# Side-chain swaps in a minibinder against a type I restriction endonuclease

The target is a bacterial type I restriction endonuclease, possibly just one domain of it.

Target sequence: MPLLNERDVETRIEEQLKNLEWIDNPSLPNRNVYKQNPKTEKQRKALGSKRPDYTLYRDNSDDPLIVIEAKRPNTNLSQALEQGNNYAKAINAPIVIATDGIFAKTFHTKIAETTFS

Starting binder: MSNVVDAEVLPPEEQRRELGGRPEVPDDDYVFVRLRRRDRPPGDAPFYFLIPRRQADRILAELREALAR

A model of the two together, with the target as the first chain:
Amino acid sequence: MPLLNERDVETRIEEQLKNLEWIDNPSLPNRNVYKQNPKTEKQRKALGSKRPDYTLYRDNSDDPLIVIEAKRPNTNLSQALEQGNNYAKAINAPIVIATDGIFAKTFHTKIAETTFS
Amino acid sequence: MSNVVDAEVLPPEEQRRELGGRPEVPDDDYVFVRLRRRDRPPGDAPFYFLIPRRQADRILAELREALAR
Repeated sequence: MPLLNERDVETRIEEQLKNLEWIDNPSLPNRNVYKQNPKTEKQRKALGSKRPDYTLYRDNSDDPLIVIEAKRPNTNLSQALEQGNNYAKAINAPIVIATDGIFAKTFHTKIAETTFS
Repeated sequence: MSNVVDAEVLPPEEQRRELGGRPEVPDDDYVFVRLRRRDRPPGDAPFYFLIPRRQADRILAELREALAR
């Protein structure tokens, strides 16, 4: 079986989000998945040039819930999780996920003494 | 919109079966969680969320609250 590439990982993430009724359609007022750019200007400014792969929001709100970083297999998920944790802290999202399309290391941004190794 | 989405925690026996003996993710350090819709069959390539055991109660509570709508 060939290894997933990053596009395959993104496709799997987006299919699962759609299956769980997360909404990425920019034409819909209840859109709660944002790719590359978070929803609000305040959040975009807090991130500067950084671009989380996905930012998921609580329904009908500007409140980020989850930041997702997608990586190919053989990529260090602990390093990706640390990167995503920094993004999630900047926009006050409580959950960060780093995934290679099969496993998703998950972390809460506000629990002390958490390690990424 | 949907209150049918579940965060399913896998019991240890099922976690070991799904890992297939992979040594890089010890099951004692992590809780395995799968998200699914109750009104649909599980996918044929499920997505496993590995949550550090010390954070599991907090993360599951936040996910379940957000999914319950």

Every structure and binding effect here is a computed prediction, and none has been measured.

## Trial 1: L to P at position 35, R to I at position 69

The takeaway for these two swaps is that predicted binding deteriorates. Beforehand, binder L35 in strand 2 only grazes target L20, while the terminal R69 forms a salt bridge with target D59. The variant cannot be placed reliably on the target. Proline lacks the backbone NH that strands use for pairing, and isoleucine has no charge, so either swap could be responsible. The starting binder remains the working design.

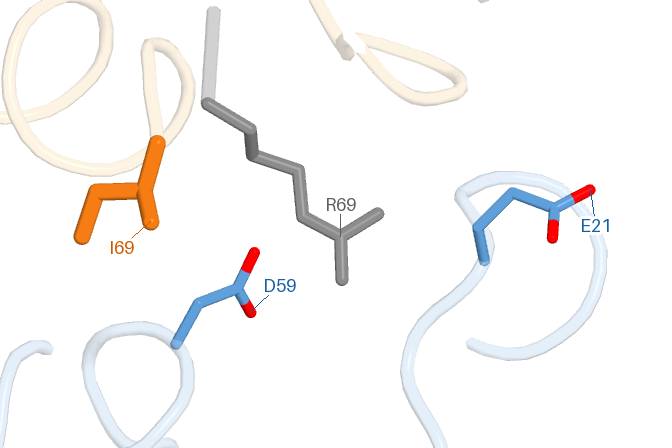
R to I at position 69 near target E21 and D59, with the old side chain gray, the new one orange and target residues blue. These views use one predicted model apiece and draw its polar contacts as dashes; the discussion ignores those that don't recur across predictions.

## Trial 2: L to Q at position 50, R to L at position 69

This variant looks like a worse binder than the working design in the prediction. Binder L50, in strand 3, rests against target F103 and makes backbone hydrogen bonds with target A104 and T106. Glutamine could keep those bonds but is a more polar neighbor for an aromatic ring, and leucine at 69 cannot form the salt bridge. No dependable binding arrangement emerges, and the two effects cannot be separated.

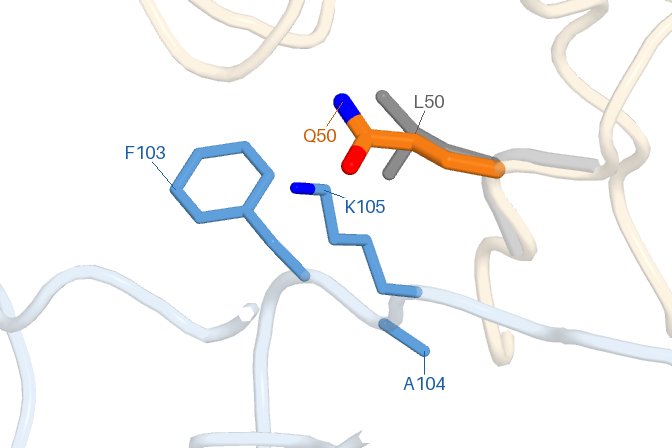
L to Q at position 50, with target F103, A104 and K105.

## Trial 3: E to Y at position 62

Next to the working design, this variant is predicted to bind worse. Binder E62, in helix 2, forms a salt bridge with target R58 and a hydrogen bond with target H108. With tyrosine, the binder's placement becomes uncertain. Since this swap comes alone, it suggests that the site needs the negative charge, cannot accommodate a bulky ring, or both.

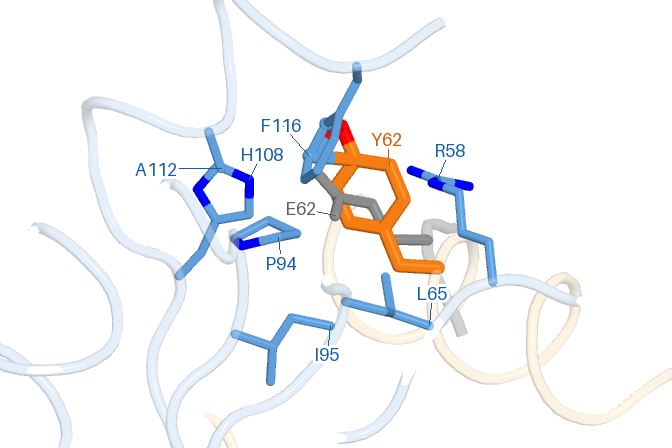
E to Y at position 62, with target residues including R58, P94, I95 and H108.

## Trial 4: R to E at position 22, E to L at position 62

Owing to this pair of swaps, the modelled complex weakens. Binder R22, a loop residue lying against target F103, has its charge reversed, and position 62 again loses the carboxylate that pairs with target R58. The variant has no trustworthy bound position. That fits a need for glutamate at 62, although the swap at 22 may contribute.

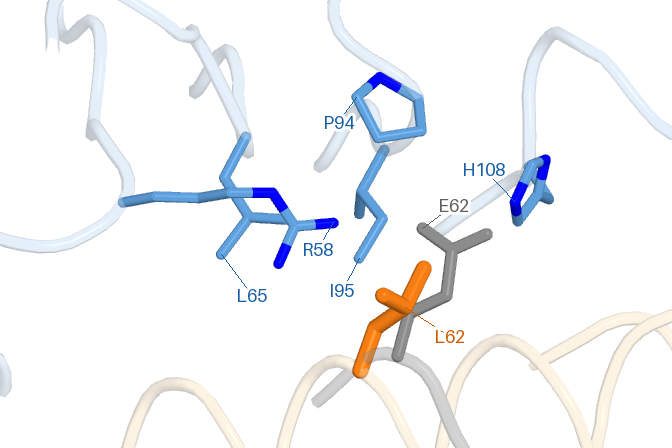
E to L at position 62, with target R58, L65, P94, I95 and H108.

## Trial 5: P to R at position 41, F to L at position 49

Set against the working design, this pair outperforms it in predicted binding. Loop position 41 has no lasting target contact either way. In strand 3, binder F49 touches target I97 and A104, whereas L49 meets target T106. Binder V4, V5 and R37 gain contacts with target N19, while R37 lets go of target E21 and binder L19 leaves target F103.

The smaller leucine may let the strand settle more comfortably, but neither swap is tested alone. Both enter the working design.

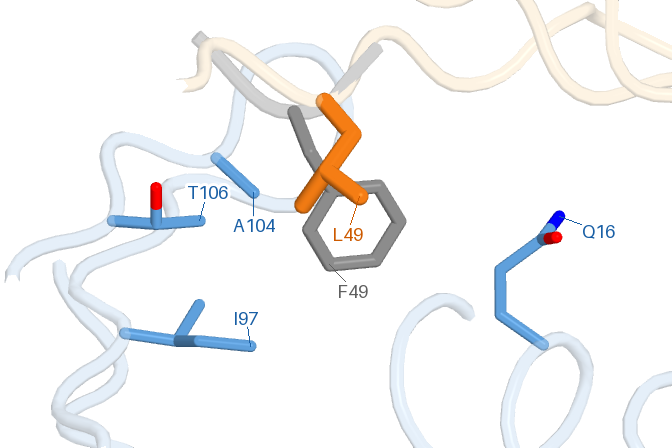
F to L at position 49, with target Q16, I97, A104 and T106.

## Trial 6: E to D at position 24

Following this swap, predicted binding is essentially unchanged. Binder E24 sits in a loop with no persistent partner. The shorter D24 keeps the charge and gains a backbone hydrogen bond to target K105, while binder Y30 bonds to the backbone of target S117. These additions bring no clear benefit, so E24 stays.

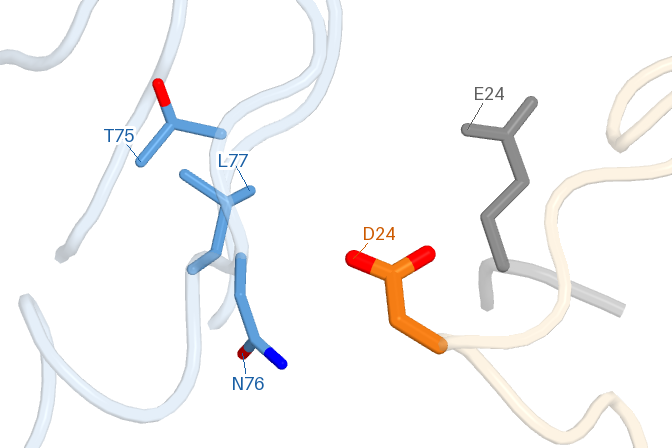
E to D at position 24, with target T75, N76 and L77.

## Trial 7: L to F at position 67

The takeaway for this swap is that modelled binding gets worse. Binder L67, late in helix 2, makes no consistent contact at this stage, whereas F67 reaches target W22. Binder L19 and I51 also gain contacts, but V4 and V5 leave target N19, and L50 leaves target F103. The larger ring may buy its aromatic contact at the cost of fit elsewhere, so L67 is retained.

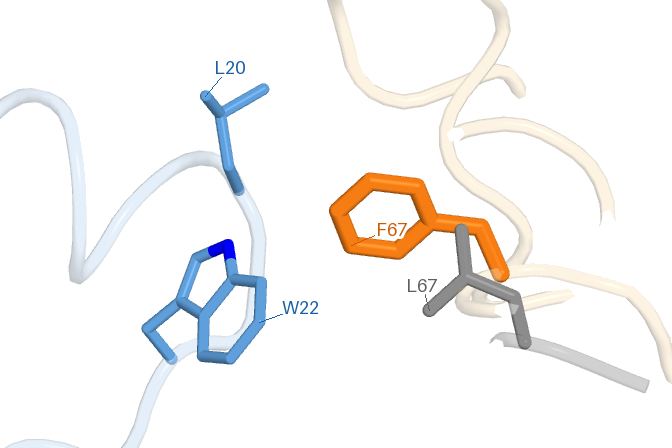
L to F at position 67, with target L20 and W22.

## Trial 8: R to L at position 37, Q to K at position 55

In the prediction, this variant looks like a far worse binder than the working design. Binder R37, in strand 2, hydrogen-bonds to target N19. Binder Q55, in helix 2, nestles against target F107, H108 and I111 and bonds to the H108 backbone. Leucine's side chain cannot hydrogen-bond, and lysine brings a charge into a partly nonpolar patch. No convincing complex is found, and either swap could be the cause.

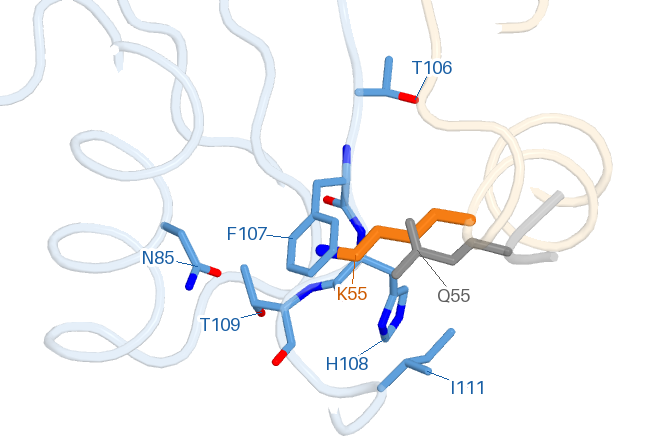
Q to K at position 55, with the variant overlaid on the earlier pose, near target residues including F107, H108 and I111.

## Trial 9: I to M at position 51

Next to the working design, this variant is expected to bind better. Binder I51, in strand 3, only brushes target T106, while M51 sits firmly against it. The whole binder shifts: its L19, Y30 and L35 meet target F103, F107 and L20 respectively, and its V4 and V5 lose their contacts around target N19 and L20. Methionine is longer, more flexible and unbranched, which plausibly lets it reach a surface that isoleucine fits poorly. M51 joins the working design.

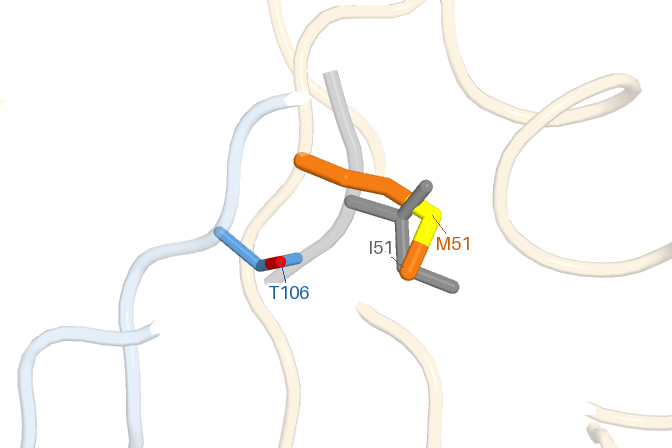
I to M at position 51, with target T106.

## Trial 10: R to S at position 58

With this swap, the modelled complex holds together about as well as before. Binder R58, in helix 2, leans on target H108 and I111, which the short serine hardly reaches. Binder E62 loses its hydrogen bond to H108, while L50 regains target F103. The long side chain appears dispensable, but serine offers no advantage and is not adopted.

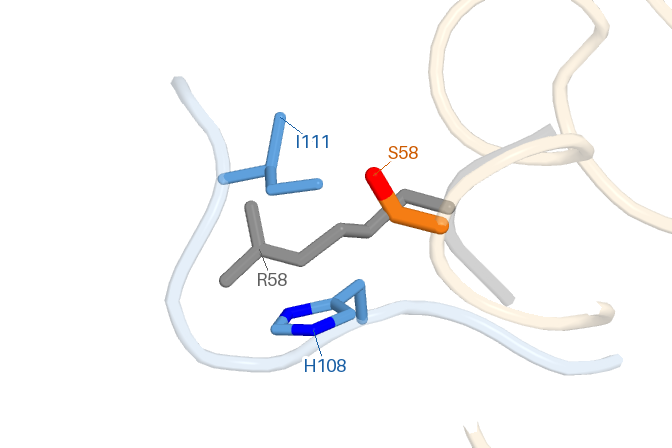
R to S at binder position 58, with target H108 and I111.

## Trial 11: E to R at position 24

Set against the working design, this swap roughly matches it in predicted binding. Binder E24 now skims target L77 and K105, and R24 skims target F103 instead. Nearby, binder R22 loses both F103 and a salt bridge with target D100, while P46 gains a backbone hydrogen bond with target Q16. With aspartate and arginine both tolerated, charge at 24 seems to matter little. E24 remains.

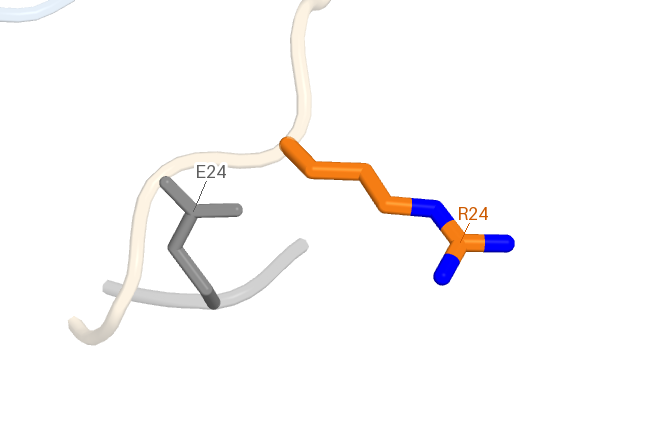
E to R at position 24, with the old binder overlaid on the new pose and no target residue near enough to draw.

## Trial 12: R to L at position 37, R to S at position 69

Following these swaps, predicted binding is severely impaired. In the working design, binder R37 lies against target L20 and forms a salt bridge with target E21. Binder R69 bonds to the E21 backbone and pairs with target D59. Both positive charges disappear, and the variant finds no reliable placement. Losing these partners for the target's acidic loop residues is a plausible cause, though neither arginine is ever replaced alone.

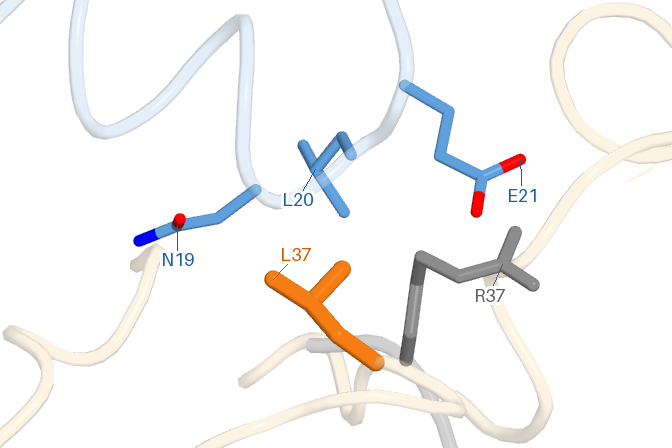
R to L at position 37, with the variant overlaid on the earlier pose, near target N19, L20 and E21.

## Trial 13: E to I at position 18

The takeaway for this swap is that predicted binding improves. Binder E18, in helix 1, has no regular target partner, and I18 makes glancing contact with target I102. A nonpolar side chain may suit that neighbor better than a carboxylate, but so light a touch does not fully explain the gain. I18 is carried into the working design.

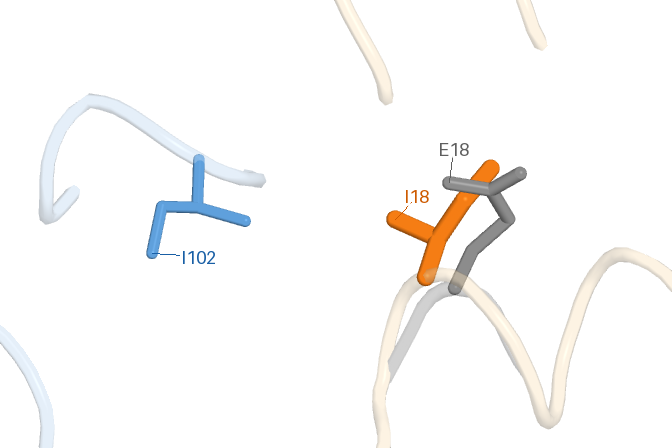
E to I at position 18, with target I102.

## Trial 14: R to P at position 22

As modelled, this variant looks like neither a better nor a worse binder than the working design. Binder R22 bridges to target D100 and lies against target F103, and proline keeps neither contact. Those interactions seem optional, perhaps because an exposed salt bridge adds little, or because a stiffer loop compensates. The working design keeps R22.

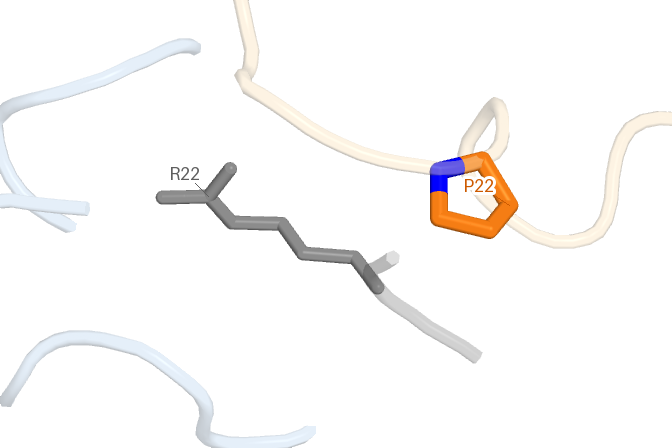
R to P at position 22, with the old binder overlaid on the new pose and no target residue within drawing range.

## Trial 15: A to F at position 45

Next to the working design, this variant is predicted to bind about equally well. Binder A45, in the loop before strand 3, makes a backbone hydrogen bond with target N19, whereas F45 rests against target Q16. Around it, contacts change hands: binder P23 replaces R22 at target F103, and binder V5 replaces R37 at target L20. The gains and losses apparently cancel, and A45 stays.

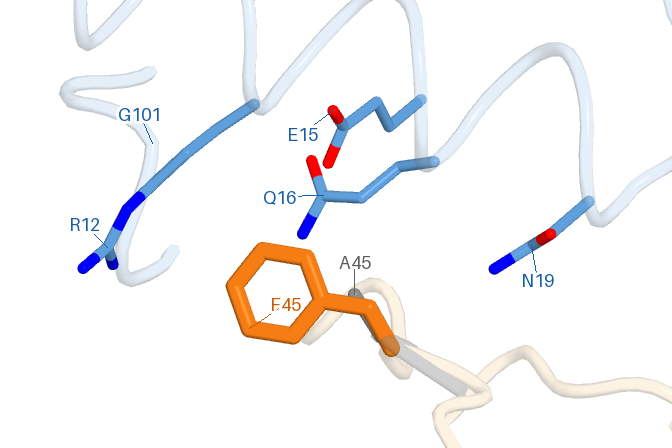
A to F at position 45, with target R12, E15, Q16, N19 and G101.

## Trial 16: I to S at position 18, A to D at position 66

Owing to these swaps, the predicted complex weakens sharply. Serine at 18 gives up the light contact with target I102. In helix 2, binder A66 just touches target D59 and L65, while D66 reaches target R58 but puts its negative charge close to D59. Binder F47 and Y48 also lose target I97 and F103 respectively. Charge repulsion is a likely contributor, though its effect cannot be separated from that of losing I18. Neither swap is kept.

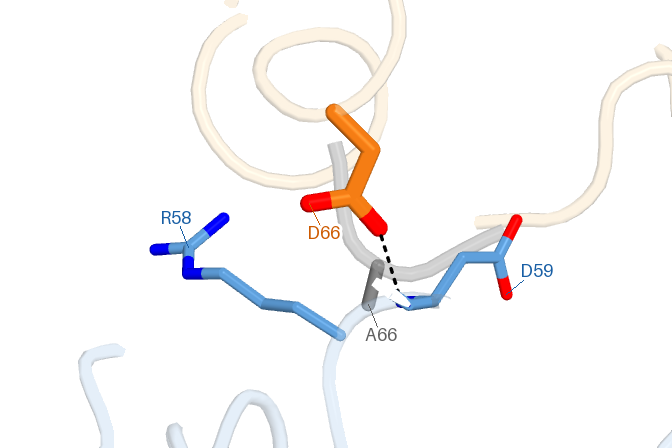
A to D at position 66, with the old binder overlaid on the new pose, near target R58 and D59.

## The final design

The best design overall carries E to I at position 18, P to R at position 41, F to L at position 49 and I to M at position 51. It is predicted to bind far better than the starting binder, with a confidently modelled interface.

Final binder: MSNVVDAEVLPPEEQRRILGGRPEVPDDDYVFVRLRRRDRRPGDAPFYLLMPRRQADRILAELREALAR

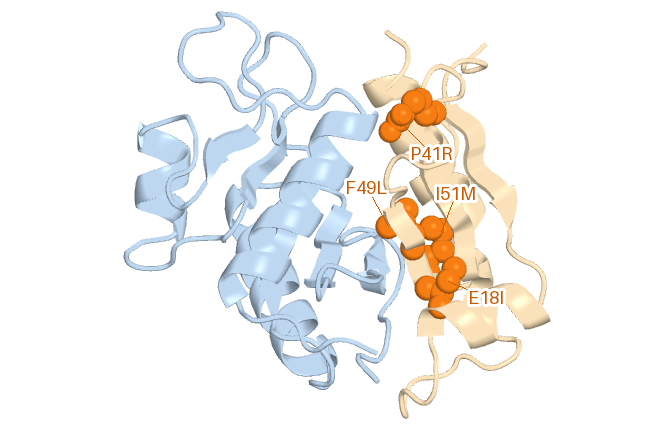
The final complex, with the target pale blue, the binder pale orange and the side chains that differ from the start as orange spheres.

## What this target wants from a binder

The predictions favor a binder strand that pairs with the target's own, using the backbones of binder Y48 and L50 against target A104 and T106. Nonpolar side chains surround this pairing: binder F47 meets target L20, I97 and A104, while Y48 and L50 cover target F103. Flexible methionine is preferred to isoleucine at 51, and isoleucine to glutamate at 18. Leucine at 49 is favored only in combination with arginine at 41.

In helix 2, binder Q55 and I59 cover the region around target H108, and L63 meets target I95. The predictions favor glutamate at 62, opposite target R58, and leucine over phenylalanine at 67. They also support keeping binder R37 and R69 opposite target E21 and D59, although that evidence comes from paired swaps.

Binder positions 22, 24, 45 and 58 tolerate the single swaps tried without a predicted gain. The predictions argue against tyrosine at 62 and, less directly, against proline at 35, glutamine at 50, lysine at 55 and an acidic side chain at 66 beside target D59.